# Designing a minibinder against RaiA

The target is the ribosome-associated translation inhibitor RaiA from Planctomycetota.

Target sequence: MQVEITCRHGSVSDSLRDYITTKSEKLLTYFERVTAIQITIDQGENQNRVEILVDAEHKHNFVAHAEGDEVKPNFQSALSKMEQQIKKYKQKIQDHRRDLPMNEIAENGLAEAEAEEEAESESD

Starting binder: QSPAEYFLRPGYDVRSPEMLPFFREFEAEVRAIRRAGGSDEEQQDRINNAYVNAMMAFRRWERQQ

Backbone model:
């Protein structure tokens, strides 16, 4: 799994790079099919931009971005948007499996989907 | 929203020689997606996928230089 951080304009401290890397790697905890994560930071004169790209298996790709005055809040906002997209996608594929007879998928798919859904519902 | 605006968000100039081939391929894919039709939401999802693929390919190329 690859996490890459690119700064287009300006620079980012080593501690902020470590923070971004660590938080981005937690996406694998939610979605093991993630194969690559690219974070682009653009520190412009008017506002800073953060973009997160996620490449996953089976050509499922995600993009989220945020703009604002500071890089860290922008990254946190973009990451939150990315997590929401991934959670919605996981829910969608689990709901599709529920269209099948229960004896084919009950042991593996339904239990995992309900556990993940329960954890997600605790967030505001 | 124009195809160029996607690349401007992370601060890239689509006219640079390095980016132009990847941007042109993305432009062509956007035209094909629009021609295929579908709801605005469906087209936007496909365009987002095409953009991620183009940027991942550019980053892969960039690492090889």
């Amino acid at each position: 799994m690859q996490v890459e951080i690119t700064c287009r304009h300006g620079s980012v401290s080593d501690s902020l790079r470590d923070y971004i890397t660590t938080k981005s790697e937690k996406l694998l905890t939610y979605f093991e099919r993630v194969t690559a994560i690219q974070i682009t930071i653009d520190q412009g004169e008017n506002q800073n931009r953060v973009e997160i790209l996620v490449d996953a298996e089976h050509k499922h790709n995600f993009v989220a971005h945020a703009e604002g005055d500071e890089v860290k809040p922008n990254f946190q906002s973009a990451l939150s948007k990315m997590e929401q997209q991934i959670k919605k996608y996981k829910q969608k594929i689990q709901d599709h499996r529920r269209d099948l007879p229960m004896n084919e998928i009950a042991e593996n798919g339904l239990a995992e989907a309900e556990a993940e859904e329960e954890a997600e519902s605790e967030s505001d | 929203q124009s195809p160029a605006e996607y690349f401007l968000r992370p601060g890239y100039d689509v006219r640079s020689p390095e980016m132009l081939p990847f941007f042109r391929e993305f432009e062509a894919e956007v035209r094909a997606i629009r021609r295929a039709g579908g709801s605005d939401e469906e087209q936007q999802d496909r365009i987002n996928n095409a953009y991620v693929n183009a940027m991942m390919a550019f980053r892969r190329w960039e690492r090889q230089q």

Every structure and binding effect described here is a computer prediction, not a measurement.

## 1. R9→H

R9, in the binder's first helix, rests against the target's H65. What happens if histidine takes its place?

Prediction: The modelled interaction stays about the same, and the starting design remains the baseline. H9 still lies against H65 and adds a hydrogen bond to it, so a shorter polar side chain seems an adequate substitute.

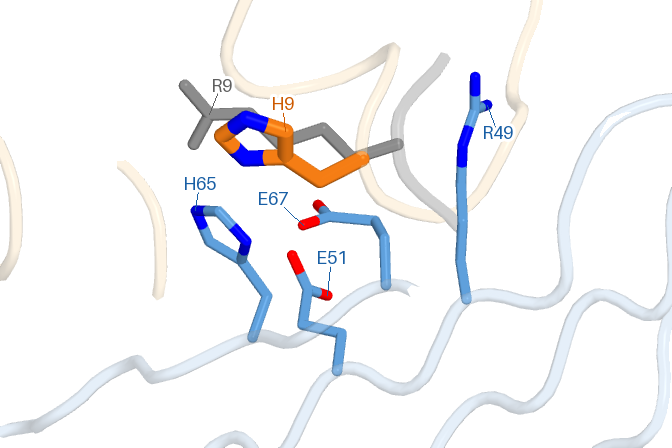
R9→H, with the old side chain in gray, the new one in orange and target residues R49, E51, H65 and E67 in blue. Throughout, dashed lines are the polar contacts of just the one model drawn; the text goes by what most predictions agree on, which may be fewer bonds.

## 2. N53→E

In the binder's third helix, N53 hydrogen-bonds to the target's N61. How does a negatively charged glutamate compare?

Prediction: This mutant is expected to be a weaker binder. It has no reliable modelled placement, so the cause is uncertain. Glutamate's charge may be costly to bring into this patch.

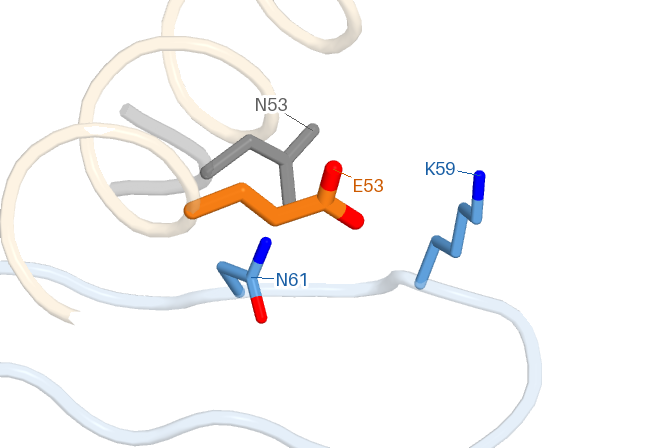
N53→E beside target residues K59 and N61.

## 3. P10→Q

P10, in the binder's first helix, sits against the target's T40 and E51. Does glutamine suit these polar neighbours?

Prediction: The mutation is expected to hurt, and the new contacts cannot be assigned with confidence. Threonine and glutamate have nonpolar carbons too, which proline's ring may cover better than an amide does.

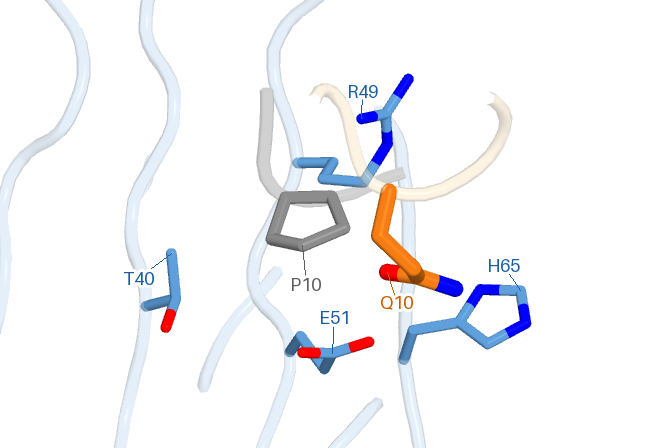
P10→Q among target residues T40, R49, E51 and H65.

## 4. P10→H

What if the binder's P10 becomes histidine, offering the target's T40 and E51 a different ring?

Prediction: The modelled interaction gets weaker, so proline stays. No dependable bound arrangement emerges, but histidine and glutamine together suggest that polar side chains fit poorly here.

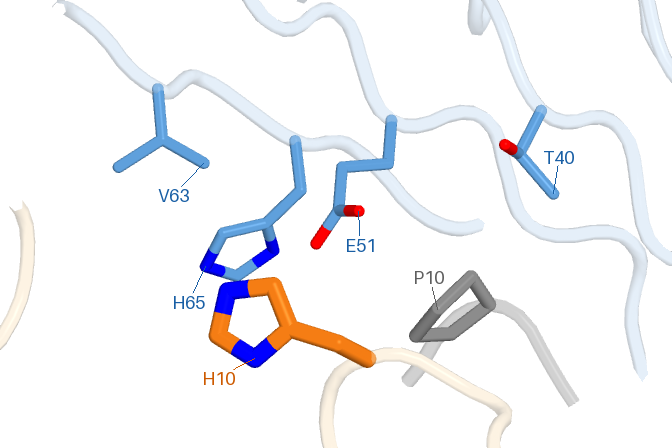
P10→H laid onto the baseline pose, with target residues T40, E51, V63 and H65.

## 5. Y12→D

Y12, in a binder loop, leans on the target's R8. Can aspartate, with a charge opposite to arginine's, do the job?

Prediction: Expected affinity falls sharply, and the binder's position becomes uncertain. An aromatic ring can offer arginine a broad face and a cation–π attraction, which a small carboxylate probably cannot replace here.

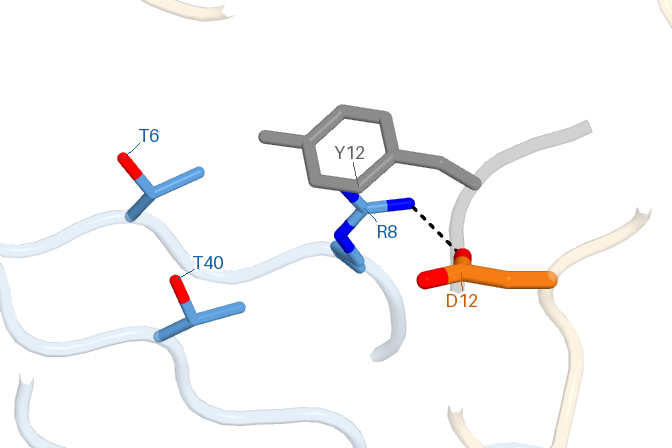
Y12→D near target residues T6, R8 and T40.

## 6. Y12→R

Arginine is long and has a flat tip capable of stacking. How does it fare in place of the binder's Y12, against the target's R8?

Prediction: This mutant is expected to be a much weaker binder, with no trustworthy model of its complex. Repulsion from R8 may contribute, but since both charges fare badly, the missing ring is the likelier cause.

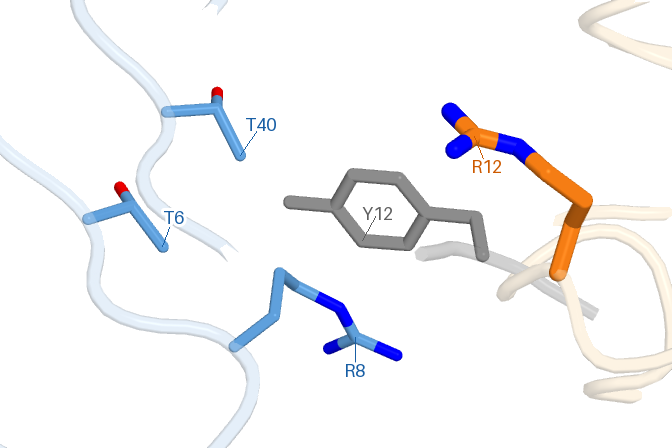
Y12→R laid onto the baseline pose, with target residues T6, R8 and T40.

## 7. M56→F

M56, in the binder's third helix, lies across the target's strand residues Q38, L53, V54 and D55. What does phenylalanine do here?

Prediction: The mutation is predicted to boost binding, and it joins the baseline. F56 keeps all four contacts and also reaches the target's A36, probably because a broad, rigid ring covers more of the strands. Elsewhere, binder R9 gains a backbone hydrogen bond to target R49, while binder Y51 loses contact with target V63.

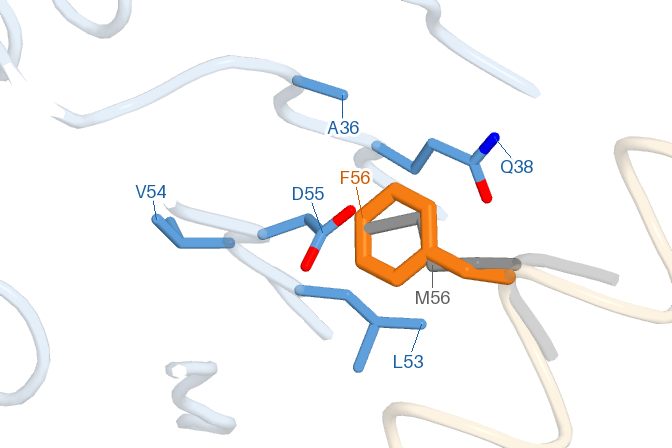
M56→F with target residues A36, Q38, L53, V54 and D55.

## 8. N53→R

Return to the binder's N53 and its hydrogen bond to the target's N61. What follows from putting arginine there?

Prediction: Expected affinity is essentially unchanged, and N53 is retained. R53 only grazes N61, but binder E41 gains a salt bridge to target K88, binder N49 a hydrogen bond to the N61 backbone, and binder Y51 contact with target V63. These gains may offset the lost bond.

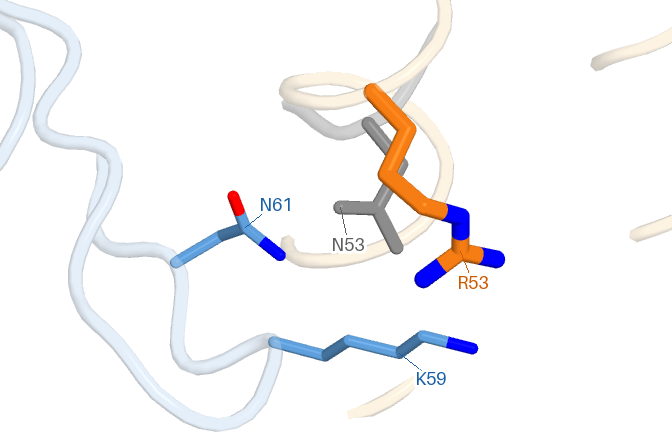
N53→R beside target residues K59 and N61.

## 9. N49→S

In the baseline, N49 of the binder's third helix only brushes the target's N61. Does a shorter serine change anything?

Prediction: The modelled interaction holds about level, so the mutation is not carried forward. S49 does hydrogen-bond to N61, but that bond may simply replace one with water, for little net gain.

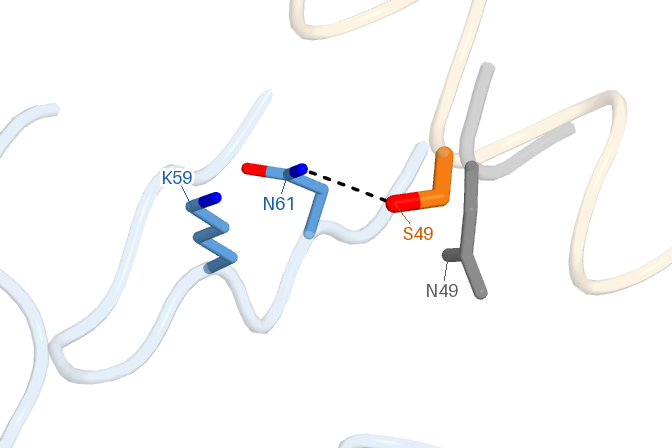
N49→S beside target residues K59 and N61.

## 10. Y12→E

Glutamate reaches farther than aspartate. Can it stand in for the binder's Y12 against the target's R8?

Prediction: The mutation is predicted to diminish binding greatly, leaving no clear bound orientation. Three charged replacements now point the same way: R8 appears to prefer tyrosine's aromatic surface even to a complementary charge.

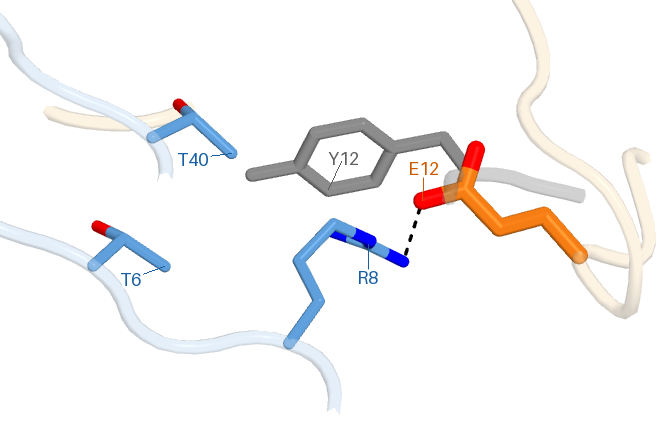
Y12→E near target residues T6, R8 and T40.

## 11. N48→A

N48, in the binder's third helix, touches the target's V63. What comes of trimming it to alanine, which favors helices?

Prediction: The modelled interaction gets much weaker, and the mutant cannot be placed reliably. Alanine may leave a gap beside V63, although that contact alone hardly explains so large an effect.

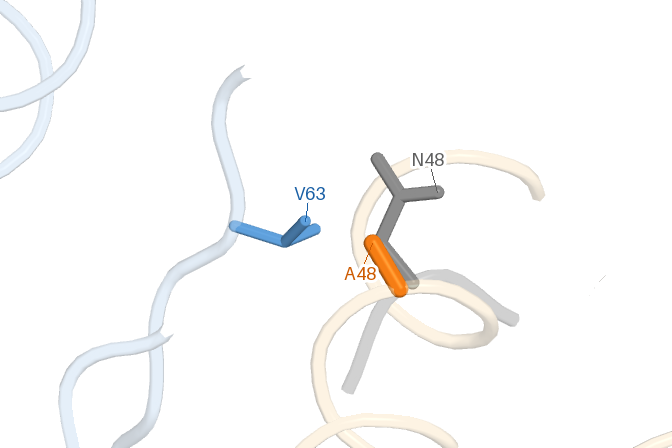
N48→A next to target residue V63.

## 12. F56→N

The binder's F56 covers the target's A36, Q38, L53, V54 and D55. Does asparagine suit this partly polar patch?

Prediction: The mutation is expected to hurt badly. There is no convincing complex to inspect, but a small amide presumably gives up much of the ring's hydrophobic coverage.

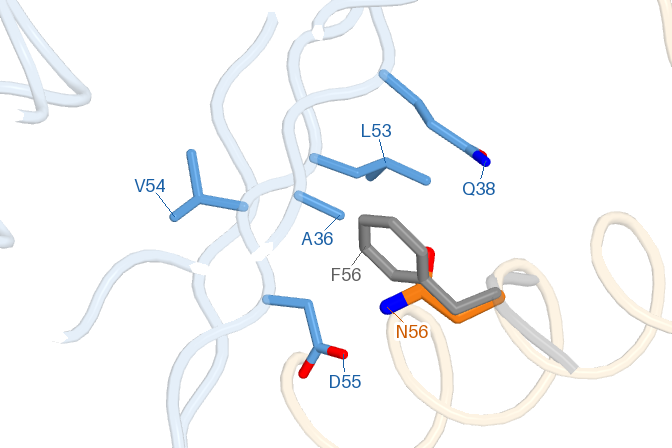
F56→N laid onto the baseline pose, with target residues A36, Q38, L53, V54 and D55.

## 13. M55→R

M55, in the binder's third helix, makes a nonpolar contact with the target's L53. What if it becomes a charged arginine?

Prediction: This mutant is expected to be a stronger binder and becomes the baseline. R55 still meets L53, while adding a hydrogen bond to target T40 and a salt bridge to target E51. Its carbon stem likely does methionine's work while its tip finds polar partners.

Nearby, binder N49 settles against target N61 and bonds to its backbone, and binder Y51 regains target V63. In exchange, binder F56 loses target V54, and binder R59 loses its hydrogen bond to target T6 and its contact with target Q38.

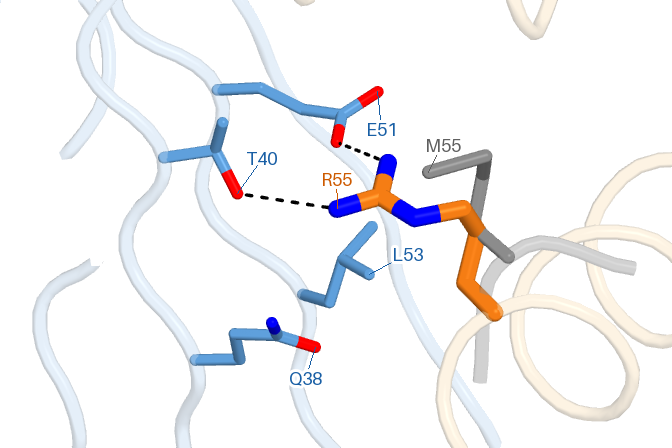
M55→R with target residues Q38, T40, E51 and L53.

## 14. F56→R

The binder's F56 now rests on the target's A36, Q38, L53 and D55. With an aspartate in that patch, how does arginine fare?

Prediction: Computed affinity falls steeply, and the binding geometry is unresolved. As with asparagine, the likely problem is lost hydrophobic coverage, perhaps compounded by the cost of burying a charge.

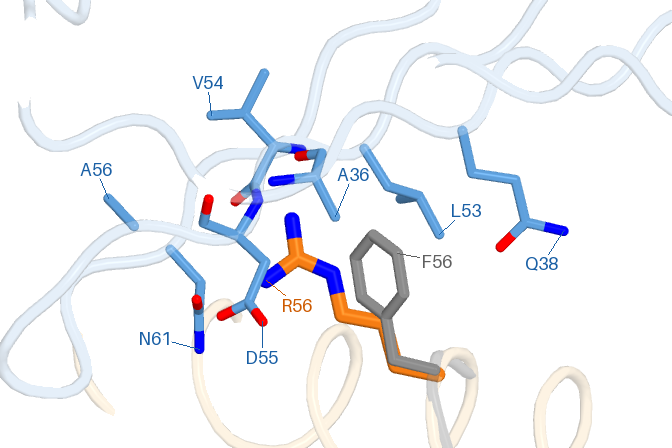
F56→R laid onto the baseline pose, with target residues including A36, Q38, L53 and D55.

## 15. R9→L

The binder's R9 still lies along the target's H65. Can nonpolar leucine supply that contact?

Prediction: This mutant is expected to be a far weaker binder, and its contacts cannot be trusted. Histidine's tolerance here, though on an earlier baseline, suggests that the site prefers a flat, polar group to a branched hydrocarbon.

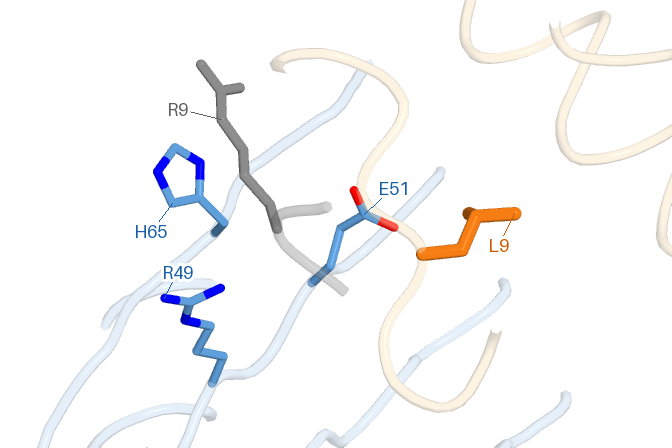
R9→L laid onto the baseline pose, with target residues R49, E51 and H65.

## 16. P10→I

Consider again the binder's P10, against the target's T40 and E51. What does isoleucine do there?

Prediction: Expected affinity rises, and the mutation enters the baseline. I10 keeps both contacts and extends to the target's R49 and V50. Unlike glutamine and histidine, it adds purely nonpolar bulk, which probably fills the space without stripping water from a polar side chain of its own.

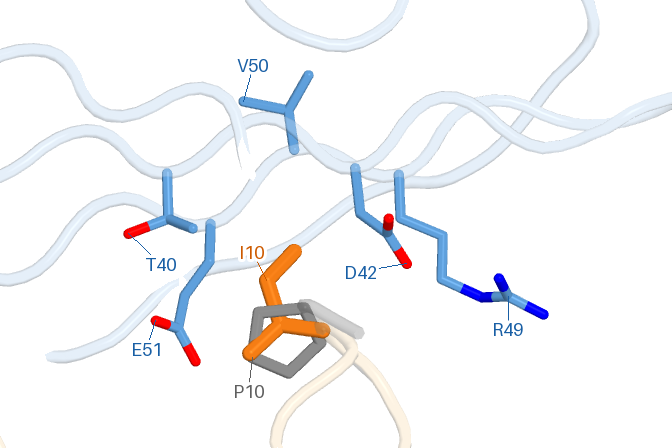
P10→I among target residues T40, D42, R49, V50 and E51.

## 17. M19→I

M19, in the binder's second helix, has no lasting contact with the target. Does switching it to isoleucine matter?

Prediction: The mutation is expected to make little difference and is not kept. I19 likewise makes no consistent contact, as seems natural for a hydrophobic swap away from the interface.

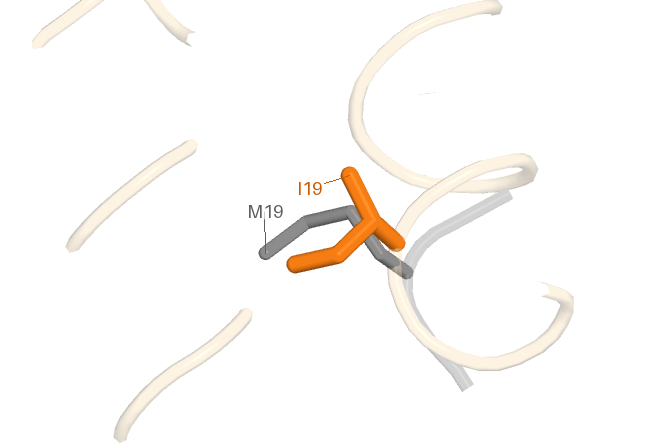
M19→I, with no target residue close enough to be drawn.

## 18. R59→L

In the current baseline, R59 of the binder's third helix touches the target's E4 and Q38 and forms a salt bridge with E4. How does leucine compare?

Prediction: The modelled interaction gets far weaker, so arginine stays. L59 keeps Q38 but loses E4 entirely. Binder L8 gains a backbone hydrogen bond to target R49, apparently too little to make up for the missing charge pair.

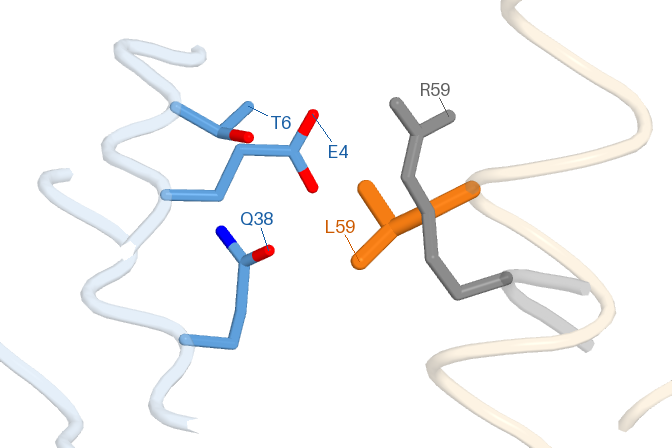
R59→L with target residues E4, T6 and Q38.

## What RaiA wants from a binder

The best design carries P10→I, M55→R and M56→F. Its interface is modelled with confidence, and it is expected to be a much stronger binder than the starting design.

Final binder: QSPAEYFLRIGYDVRSPEMLPFFREFEAEVRAIRRAGGSDEEQQDRINNAYVNARFAFRRWERQQ

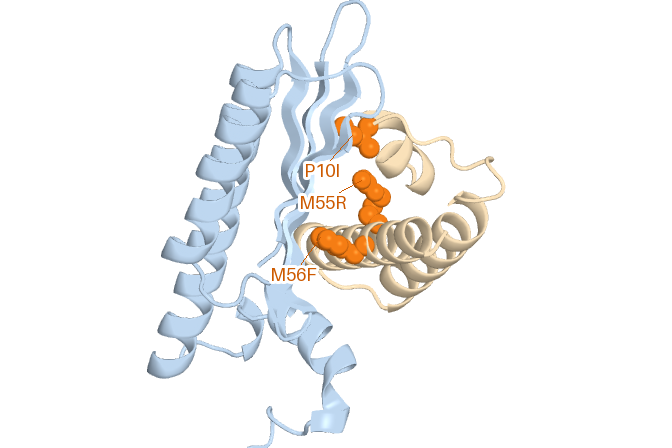
The final complex, with the target in pale blue, the binder in pale orange and the side chains from P10→I, M55→R and M56→F as orange spheres.

The predictions favor nonpolar coverage of the target's strands: phenylalanine at binder position 56, over target A36 and L53, and isoleucine at position 10, over target T40 and R49 through E51. They also favor arginines that reach target glutamates, with binder R55 meeting E51 and binder R59 meeting E4. Around these, they support keeping binder Y12 against target R8, binder N48 against target V63, and arginine or histidine at position 9 against target H65.

Within the binder, the predictions argue against charge at position 12, polar side chains at 10 or 56, leucine at 9 or 59, alanine at 48 and glutamate at 53. An opposite charge nearby is not enough to justify a mutation: adding a charge is expected to help at position 55, where the existing packing survives, and to hurt at 12 and 56, where it costs an aromatic ring.